# Two helices against a thiol methyltransferase

The target is a thiol methyltransferase from leotiomyceta, possibly one domain of a longer protein.

Target sequence: MTAPTNIDPKDVQAHLAQFKGDKYRDGWASLWDKGNGLPWDKGFPNPALEDALVQRRATIGGAIGQDAQGQSYRRKALVPGCGRGVDVLLLASFGFDAYGLEYSATAVEACKKEQAENHSWYRVRDQSIGQGNVTFIQGDFFDDAWLQKIGVALNGFDIIYDYTFFCALDPSMRPKWALRHTQLLSPSPAGNLICLEFPRHKDPKAAGPPYPSSSEAYMEHLSHPGEDIPYNEQGLIKQDPLRAPSKAGLERVAYWQPERTHETGQGENGKIEDRVSIWRRRN

Starting binder, 67 residues: MGYDPSKMSPEELEDFRKQEALFRKFVPELKRIKEESEAEFEAAMKAFADYTGISREYLDGLYEELQ

Modelled complex:
């Protein structure tokens, strides 16, 4: 059996160009309906996430938290735009109650298949706390209906992992994307948004998806969620460190180059271009 | 934390130099702010330290060097 042929990125871009505004997510859903060979579907978790969960435990915390009464609880982790759910399964293997959110019903079915067929690849990392629950849900990241279906309150996720989701969005959606994270992320210091920043090395004027996604864009949008952020004619963020973060803004508490990432996050000579950042709600 | 370039990886140094260059770019505006209000200057320097992750002490040194 030969591996499926990946869809040409130009064909993805041409397809999505037909879908405007509120219909853009329908364009993504229809790409999933086309089946195998999707360029963003890597088939395994990004090793940068695994490494972060191990090496940055002092910042991110483990899967078991303590509530205000000192009672243990299993922390909730969300992966928006989870694709076939490999990162969700990784998070559950660390013991988190892990949630995968996808707009595409076909992607949600791919998640269930990945779990059923490949669960042995996601070995329990700590037998004393076990694997967390896994929930895959179809829903729109930007509305609340899916939260109600799973019984999770606003600001109810202690971990959110954002990878290949930011760069999949039309850049005009970036203010809403940032604002939505502030509505989903639990209070500091328990709530940690982990962004795997990709593709940072793409020409800032290049067409997407994936749209060029600089660390400066993450910084400005997450510091000023819901607000307009200026870009110059070269597609670069006009950074404004003197503009005070909004009250809803997130604070970057860590930023580093991962030691390992997917091949697509590497530039010339294997130079790792990806960065990982961790964000918390401001006190 | 010391900001010793010889102890940074090439990639850490690249990121640090970007943040330092950003600060240097804003020094003329910071000077104008200080001339108008010491309180606004203090707030701006704190904002830069928070934004860049560079210590206030280091940024104070850079500011003075560029006067």
């Amino acid at each position: 059996m030969t591996a499926p042929t990946n869809i040409d990125p130009k064909d993805v871009q041409a397809h999505l160009a037909q879908f405007k505004g509120d219909k853009y997510r329908d364009g993504w859903a229809s790409l999933w309906d086309k089946g195998n060979g999707l360029p963003w579907d890597k088939g395994f978790p990004n090793p940068a996430l695994e490494d972060a969960l191990v090496q940055r435990r002092a910042t991110i915390g483990g899967a078991i938290g303590q509530d205000a009464q000192g009672q243990s609880y299993r922390r909730k982790a969300l992966v928006p735009g989870c694709g076939r759910g490999v990162d969700v399964l990784l998070l559950a293997s660390f013991g988190f109650d892990a949630y995968g959110l996808e707009y595409s019903a076909t992607a949600v079915e791919a998640c269930k298949k990945e779990q059923a067929e490949n669960h042995s690849w996601y070995r329990v990392r700590d037998q004393s706390i076990g694997q967390g629950n896994v929930t895959f849900i179809q829903g729109d990241f930007f509305d609340d209906a899916w939260l109600q279906k799973i019984g999770v309150a606003l600001n109810g996720f202690d971990i959110i992992y954002d990878y290949t989701f930011f760069c999949a969005l039309d850049p005009s959606m970036r203010p809403k994307w940032a604002l939505r994270h502030t509505q989903l992320l639990s209070p500091s210091p328990a709530g940690n948004l982990i962004c795997l920043e990709f593709p940072r090395h793409k020409d800032p004027k290049a067409a997407g998806p994936p749209y060029p996604s600089s660390s400066e864009a993450y910084m400005e949008h997450l510091s000023h969620p819901g607000e307009d952020i200026p870009y110059n004619e070269q597609g670069l963020i006009k950074q404004d460190p003197l503009r005070a973060p909004s009250k809803a803004g997130l604070e970057r508490v860590a930023y580093w180059q991962p030691e390992r990432t997917h091949e697509t996050g590497q530039g010339e000579n294997g130079k790792i271009e990806d960065r990982v950042s961790i964000w918390r709600r401001r006190n | 934390m010391g900001y010793d370039p010889s102890k940074m990886s090439p990639e850490e140094l690249e990121d640090f130099r970007k943040q330092e260059a950003l600060f240097r770019k804003f020094v003329p505006e910071l000077k104008r702010i200080k001339e108008e209000s010491e309180a606004e200057f203090e707030a701006a320097m704190k904002a830069f330290a928070d934004y860049t992750g560079i210590s206030r002490e280091y940024l104070d040194g850079l500011y003075e060097e560029l006067q």

Nobody has made or tested any binder described here: the structures are computed, and so is every statement about binding.

## The 240s loop and the neighboring strands

F26, on the binder's first helix, packs against P241 and L242 in a loop of the target. A44, on the second helix, only grazes L242. The first mutant carries F26W and A44L together. Is this pair of changes harmful or helpful to the complex with the target?

Harmful, by a wide margin, according to the prediction. The model no longer settles on a confident placement of the binder, so there are no new contacts to read. Both changes add bulk facing the same loop, and crowding is a plausible cause, but the pair alone cannot say which change matters.

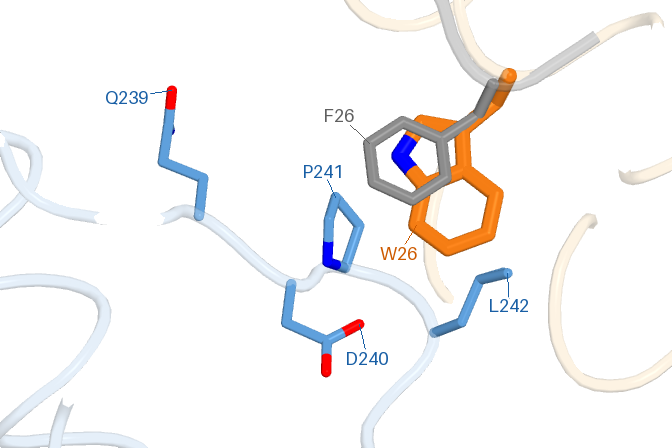
F26W laid onto the earlier design's pose, near Q239, D240, P241 and L242 of the target; the old side chain is gray, the new one orange and the target's residues blue. Each close-up shows one of several predicted models, with close polar atoms joined by dashes; some don't hold up in repeat predictions, and the text doesn't count them.

Further up the first helix, D15 forms a salt bridge with the target's R275. Is D15W expected to increase the affinity of the binder for the target?

No; a decrease is expected. W15 packs on S215, E216, M219, R252 and Y255, and the whole binder shifts. E11 now reaches Y255 and W256, and A47 reaches L242, but Y51 loses its packing on M219. Tryptophan touches plenty of surface, yet it has no charge with which to answer R275, which probably counts against it.

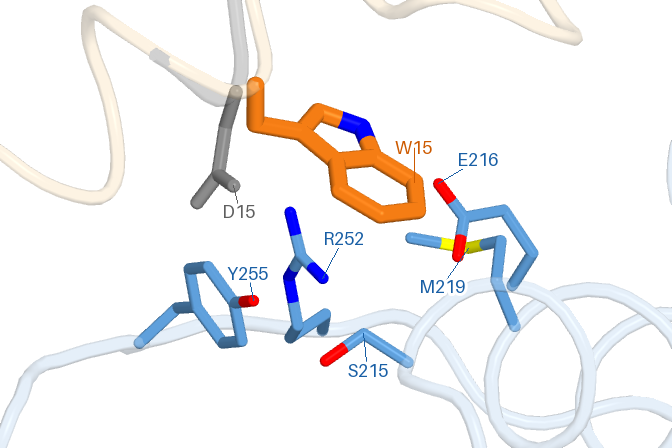
D15W, with the old binder laid onto the new pose, near S215, E216, M219, R252 and Y255 of the target.

F26W also occurs alone, with A44 left as it was. The starting phenylalanine packs on P241 and L242. Should F26W be considered a gain-of-binding variant?

No, binding is predicted to be neutral. W26 keeps both contacts and adds D240, while A44 now packs on L242. One large aromatic seems to stand in well for another here. This also sheds light on the first mutant: its collapse needs A44L, either by itself or in combination with W26.

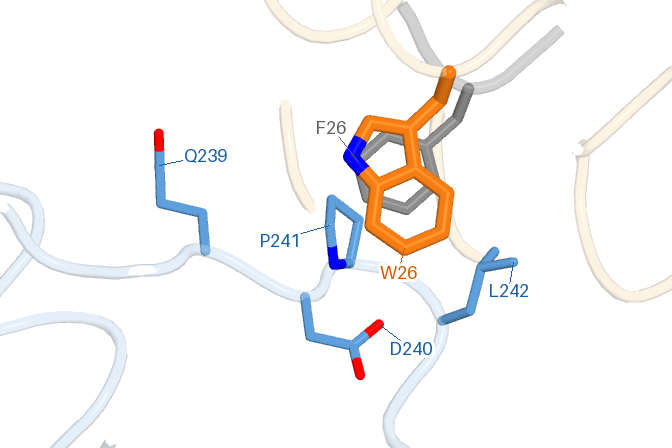
F26W near Q239, D240, P241 and L242 of the target.

## The second helix and the start of the first

Y51, on the second helix, packs on the target's M219, E220 and P241 and hydrogen-bonds to E220 and Q239. I33, near the end of the first helix, has only a faint contact with L242. The next mutant combines I33T and Y51Q. Is it harmful or helpful to the complex?

Strongly harmful, the model predicts. Confidence in the binding pose is lost, so the new side chains have no reliable contacts. Glutamine is polar but lacks tyrosine's aromatic ring, and since Y51 has much more to lose than I33, it is the likelier source of trouble. The two were not separated, though.

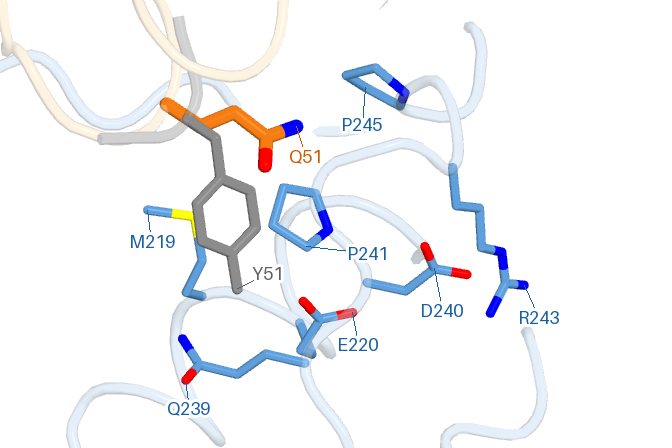
Y51Q laid onto the earlier design's pose, near M219, E220, Q239, D240, P241, R243 and P245 of the target.

S9 lies in the loop just before the first helix and has no lasting contact with the target. Is S9T expected to increase the binder's affinity?

No; no change is expected. T9 does hydrogen-bond to the target's Q257, and E12 packs on that residue too. Serine and threonine both carry a hydroxyl, so the swap is chemically mild, and the extra contacts evidently add little to the prediction.

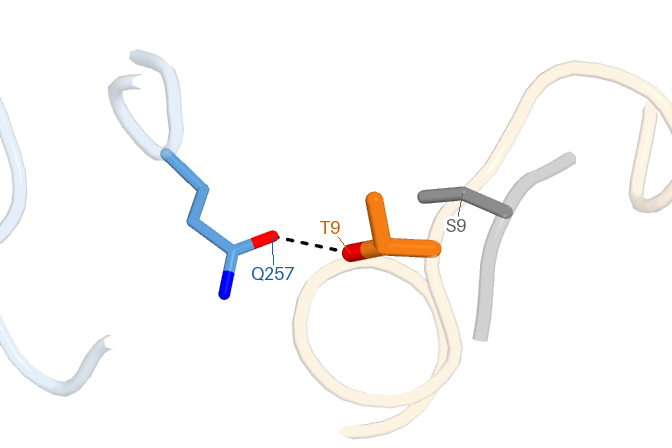
S9T near Q257 of the target.

D15 comes up again, still paired with R275 in the running best. D15E keeps the negative charge and lengthens the side chain. Should it be considered a gain-of-binding variant?

No, binding is predicted to stay neutral. E15 packs on Y255, and the salt bridge with R275 is no longer seen. Keeping an acid near this basic patch may be enough to hold the prediction level, even when the exact pairing changes.

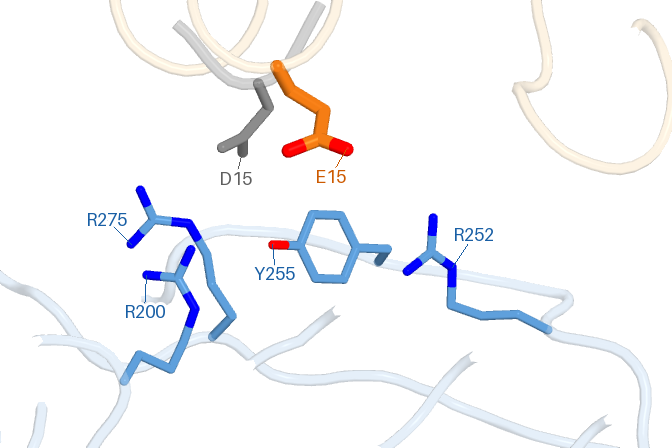
D15E near R200, R252, Y255 and R275 of the target.

## Between Q239 and Q257

L22, midway along the first helix, packs on the target's Q239 and P241. Y51 holds the neighboring ground, with its packing on M219, E220 and P241 and its hydrogen bonds to E220 and Q239. Is the double change L22S and Y51I harmful or helpful?

Harmful, and the predicted loss is large. Again no trustworthy pose emerges. Serine gives up most of leucine's greasy surface, and isoleucine has neither a ring nor a hydroxyl. Either loss could weaken the grip on this area, and the mutant does not tell them apart.

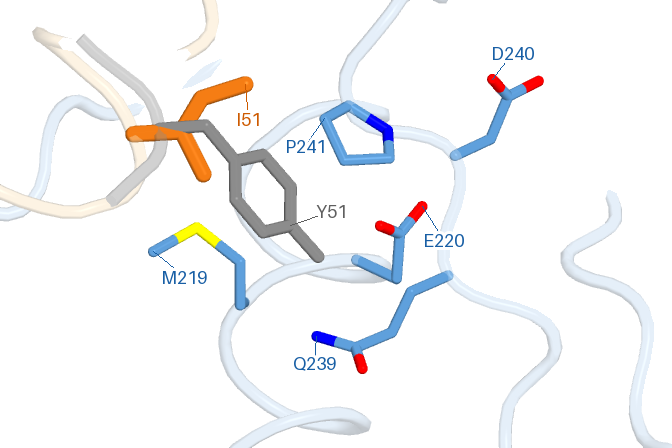
Y51I laid onto the earlier design's pose, near M219, E220, Q239, D240 and P241 of the target.

E11, in the first turn of the first helix, packs on Q257. The next mutant changes it with E11P and also carries L22F, at the leucine that covers Q239 and P241. Is the pair expected to increase affinity for the target?

No; a steep decrease is expected, with the binding pose once more uncertain. Proline stiffens the backbone and phenylalanine is bulkier than leucine, so either change could disturb the fit. Blame cannot be assigned to one of them.

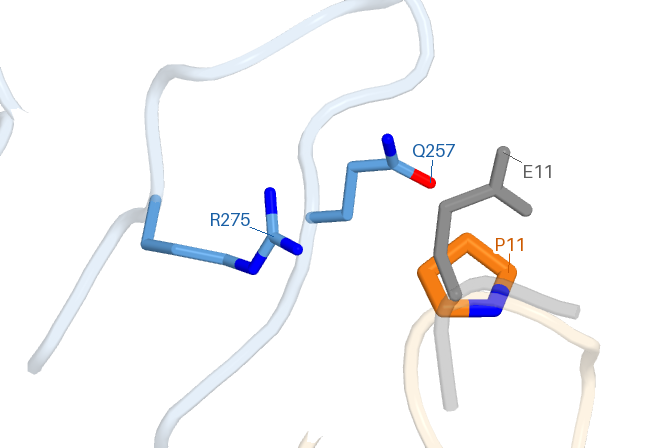
E11P laid onto the earlier design's pose, near Q257 and R275 of the target.

Position 11 also appears on its own, as E11G. This strips away the side chain that packs on Q257. Should it be considered a gain-of-binding variant?

Yes, it is predicted to gain binding, and it becomes the running best. G11 has only slight contact with Q257 and R275, so the contacts do not explain the improvement. One possibility is that the missing side chain gives the start of the helix more room against the target.

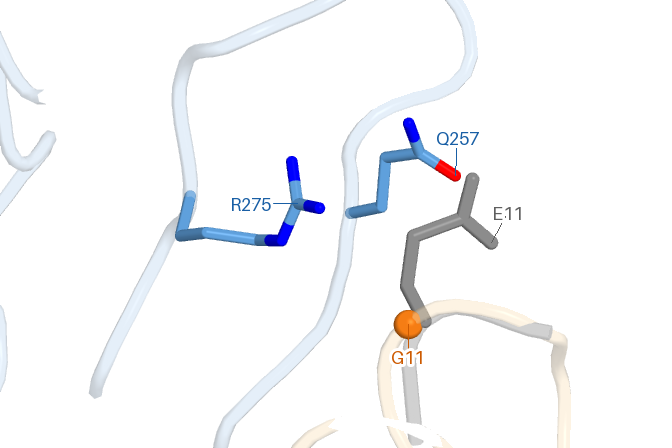
E11G, with the old binder laid onto the new pose, near Q257 and R275 of the target.

With G11 in place, E12 packs on the target's W256, and L22 still covers Q239 and P241. A mutant now brings in E12L and L22Q. Is it harmful or helpful to the complex?

Harmful, in the model's estimate. L12 packs on Y255 instead of W256, while Q22 merely brushes Q239 and loses P241. A polar amide is a poor substitute for leucine against a proline, which may explain part of the drop, though E12L could contribute as well.

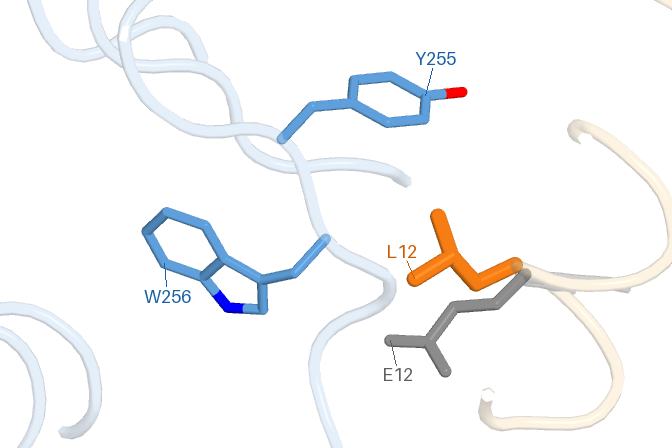
E12L, with the old binder laid onto the new pose, near Y255 and W256 of the target.

## Both helices across the loops and strands

F26W returns, this time in the G11 background and joined by K25E. F26 packs on P241 and L242; K25, beside it, has no steady contact with the target. Are these two changes expected to increase affinity?

Yes, an increase is expected, and this mutant takes over as the running best. W26 packs on D240, P241 and L242, and A44 packs on L242. E25, like K25, touches nothing steadily. Those contacts match the ones W26 made when it was neutral alone in the starting design, so they don't account for the gain. K25E, the pairing or the G11 background may matter.

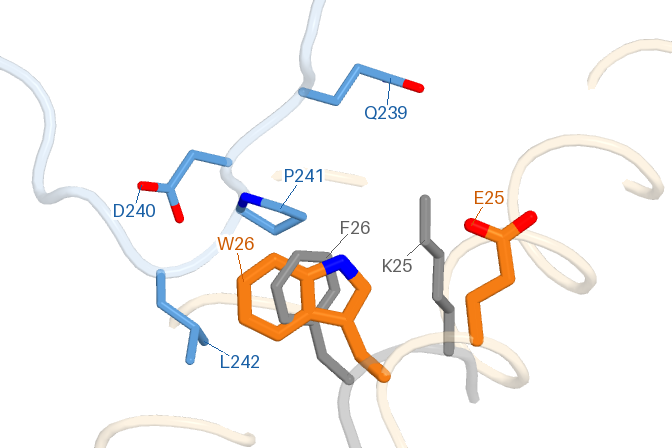
F26W and K25E near Q239, D240, P241 and L242 of the target.

In this new running best, E12 packs on W256 and Q257, and its side chain hydrogen-bonds to the backbone of Q257. Y51 keeps its packing on M219, E220 and P241 and its hydrogen bonds to E220 and Q239. Should E12Q with Y51F be considered a gain-of-binding variant?

No, it is predicted to lose binding. Q12 has no steady contact. F51 packs on M219, Q239 and P241 but, without a hydroxyl, cannot make tyrosine's hydrogen bonds. New salt bridges, E14 with R275 and K18 with E216, do not make up for this. S9 also loses its hydrogen bond to Q257, and D15 its hydrogen bond to Y255. How much each change costs is unresolved.

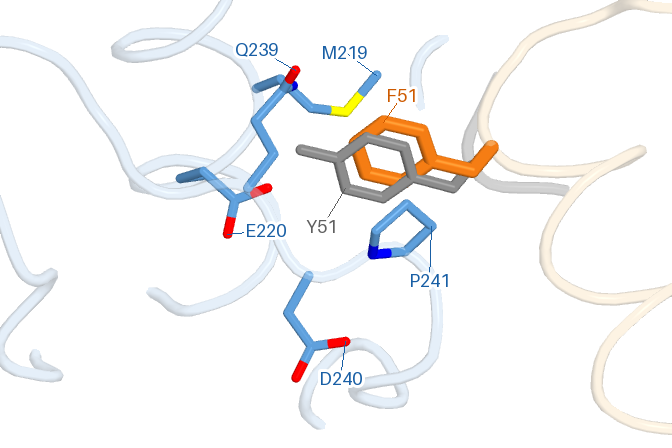
Y51F near M219, E220, Q239, D240 and P241 of the target.

E12 changes again, now as E12R, alongside A47I on the second helix. E12 has the W256 and Q257 contacts just described, and A47 packs on L242. Is this pair harmful or helpful?

Very harmful, the prediction says. R12 packs on Y255 instead, and I47 reaches both L242 and A244. K18 gains a salt bridge with E216 and L30 packs on L242, but G11's backbone hydrogen bond to Q257 and A44's packing on L242 disappear. Reversing the charge at 12 and adding bulk at 47 are both plausible causes, and they remain entangled.

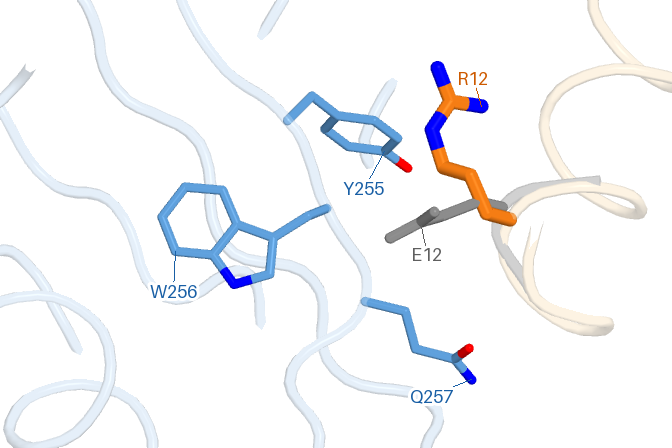
E12R near Y255, W256 and Q257 of the target.

F48, on the second helix, packs on P241 and L242. Is F48M expected to increase the binder's affinity?

No; no change is expected. M48 holds on to both contacts. K18 gains a salt bridge with E216 and Y51 packs on Q239, while E12 loses W256 and A47 loses L242. Methionine is also large and hydrophobic, which probably suits the same greasy patch.

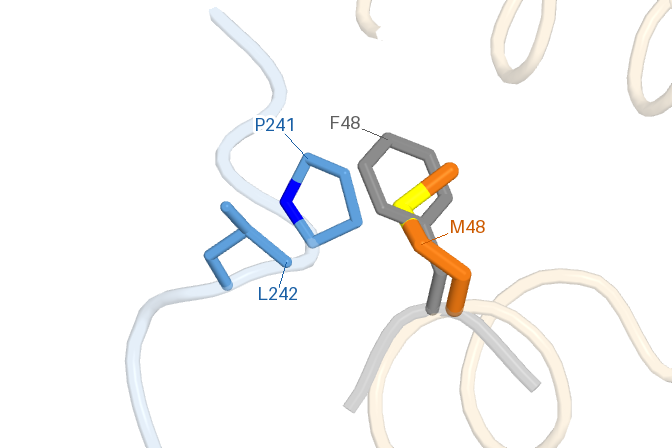
F48M near P241 and L242 of the target.

The best design overall is therefore the one carrying E11G, K25E and F26W, and it is predicted to be far better than the starting binder.

Final design: MGYDPSKMSPGELEDFRKQEALFREWVPELKRIKEESEAEFEAAMKAFADYTGISREYLDGLYEELQ

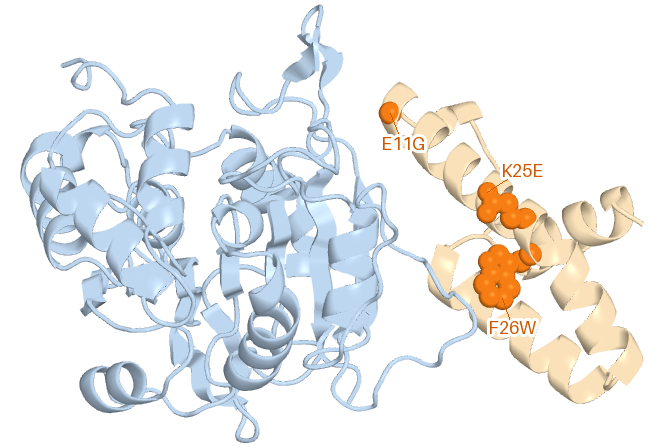
The whole final complex, with the target pale blue, the binder pale orange and the side chains that differ from the start shown as orange spheres.

## What this target wants from a binder

The predictions favor a greasy surface over the target's P241 and L242. Position 26 suits a large aromatic, F or W, and position 48 accepts F or M. Leucine is the best residue seen at 22: S, F and Q all came with losses, though always beside a second change. Alanine looks safest at 44 and 47, where bulkier residues appeared only in losing pairs.

Tyrosine is favored at 51, where it combines packing with hydrogen bonds to E220 and Q239. Q, I and F all fell short there, again in company with other changes.

Facing the basic strands, an acid is favored at 15. D and E are predicted to be equivalent, while W costs binding on its own. Glutamate is the best choice seen at 12, near W256 and Q257; L, Q and R each belonged to a weaker pair. E14 forms a salt bridge with K271 in the final design, but no mutant tests it.

At the start of the first helix, glycine is favored at 11, while proline appeared only in a failing pair. Position 9 tolerates S or T. K25E belongs to a winning pair, but its own value is unknown.

What to avoid, then, is polar replacements over the proline-leucine loop, extra bulk where the second helix carries alanines, and loss of negative charge beside the target's arginines and lysine.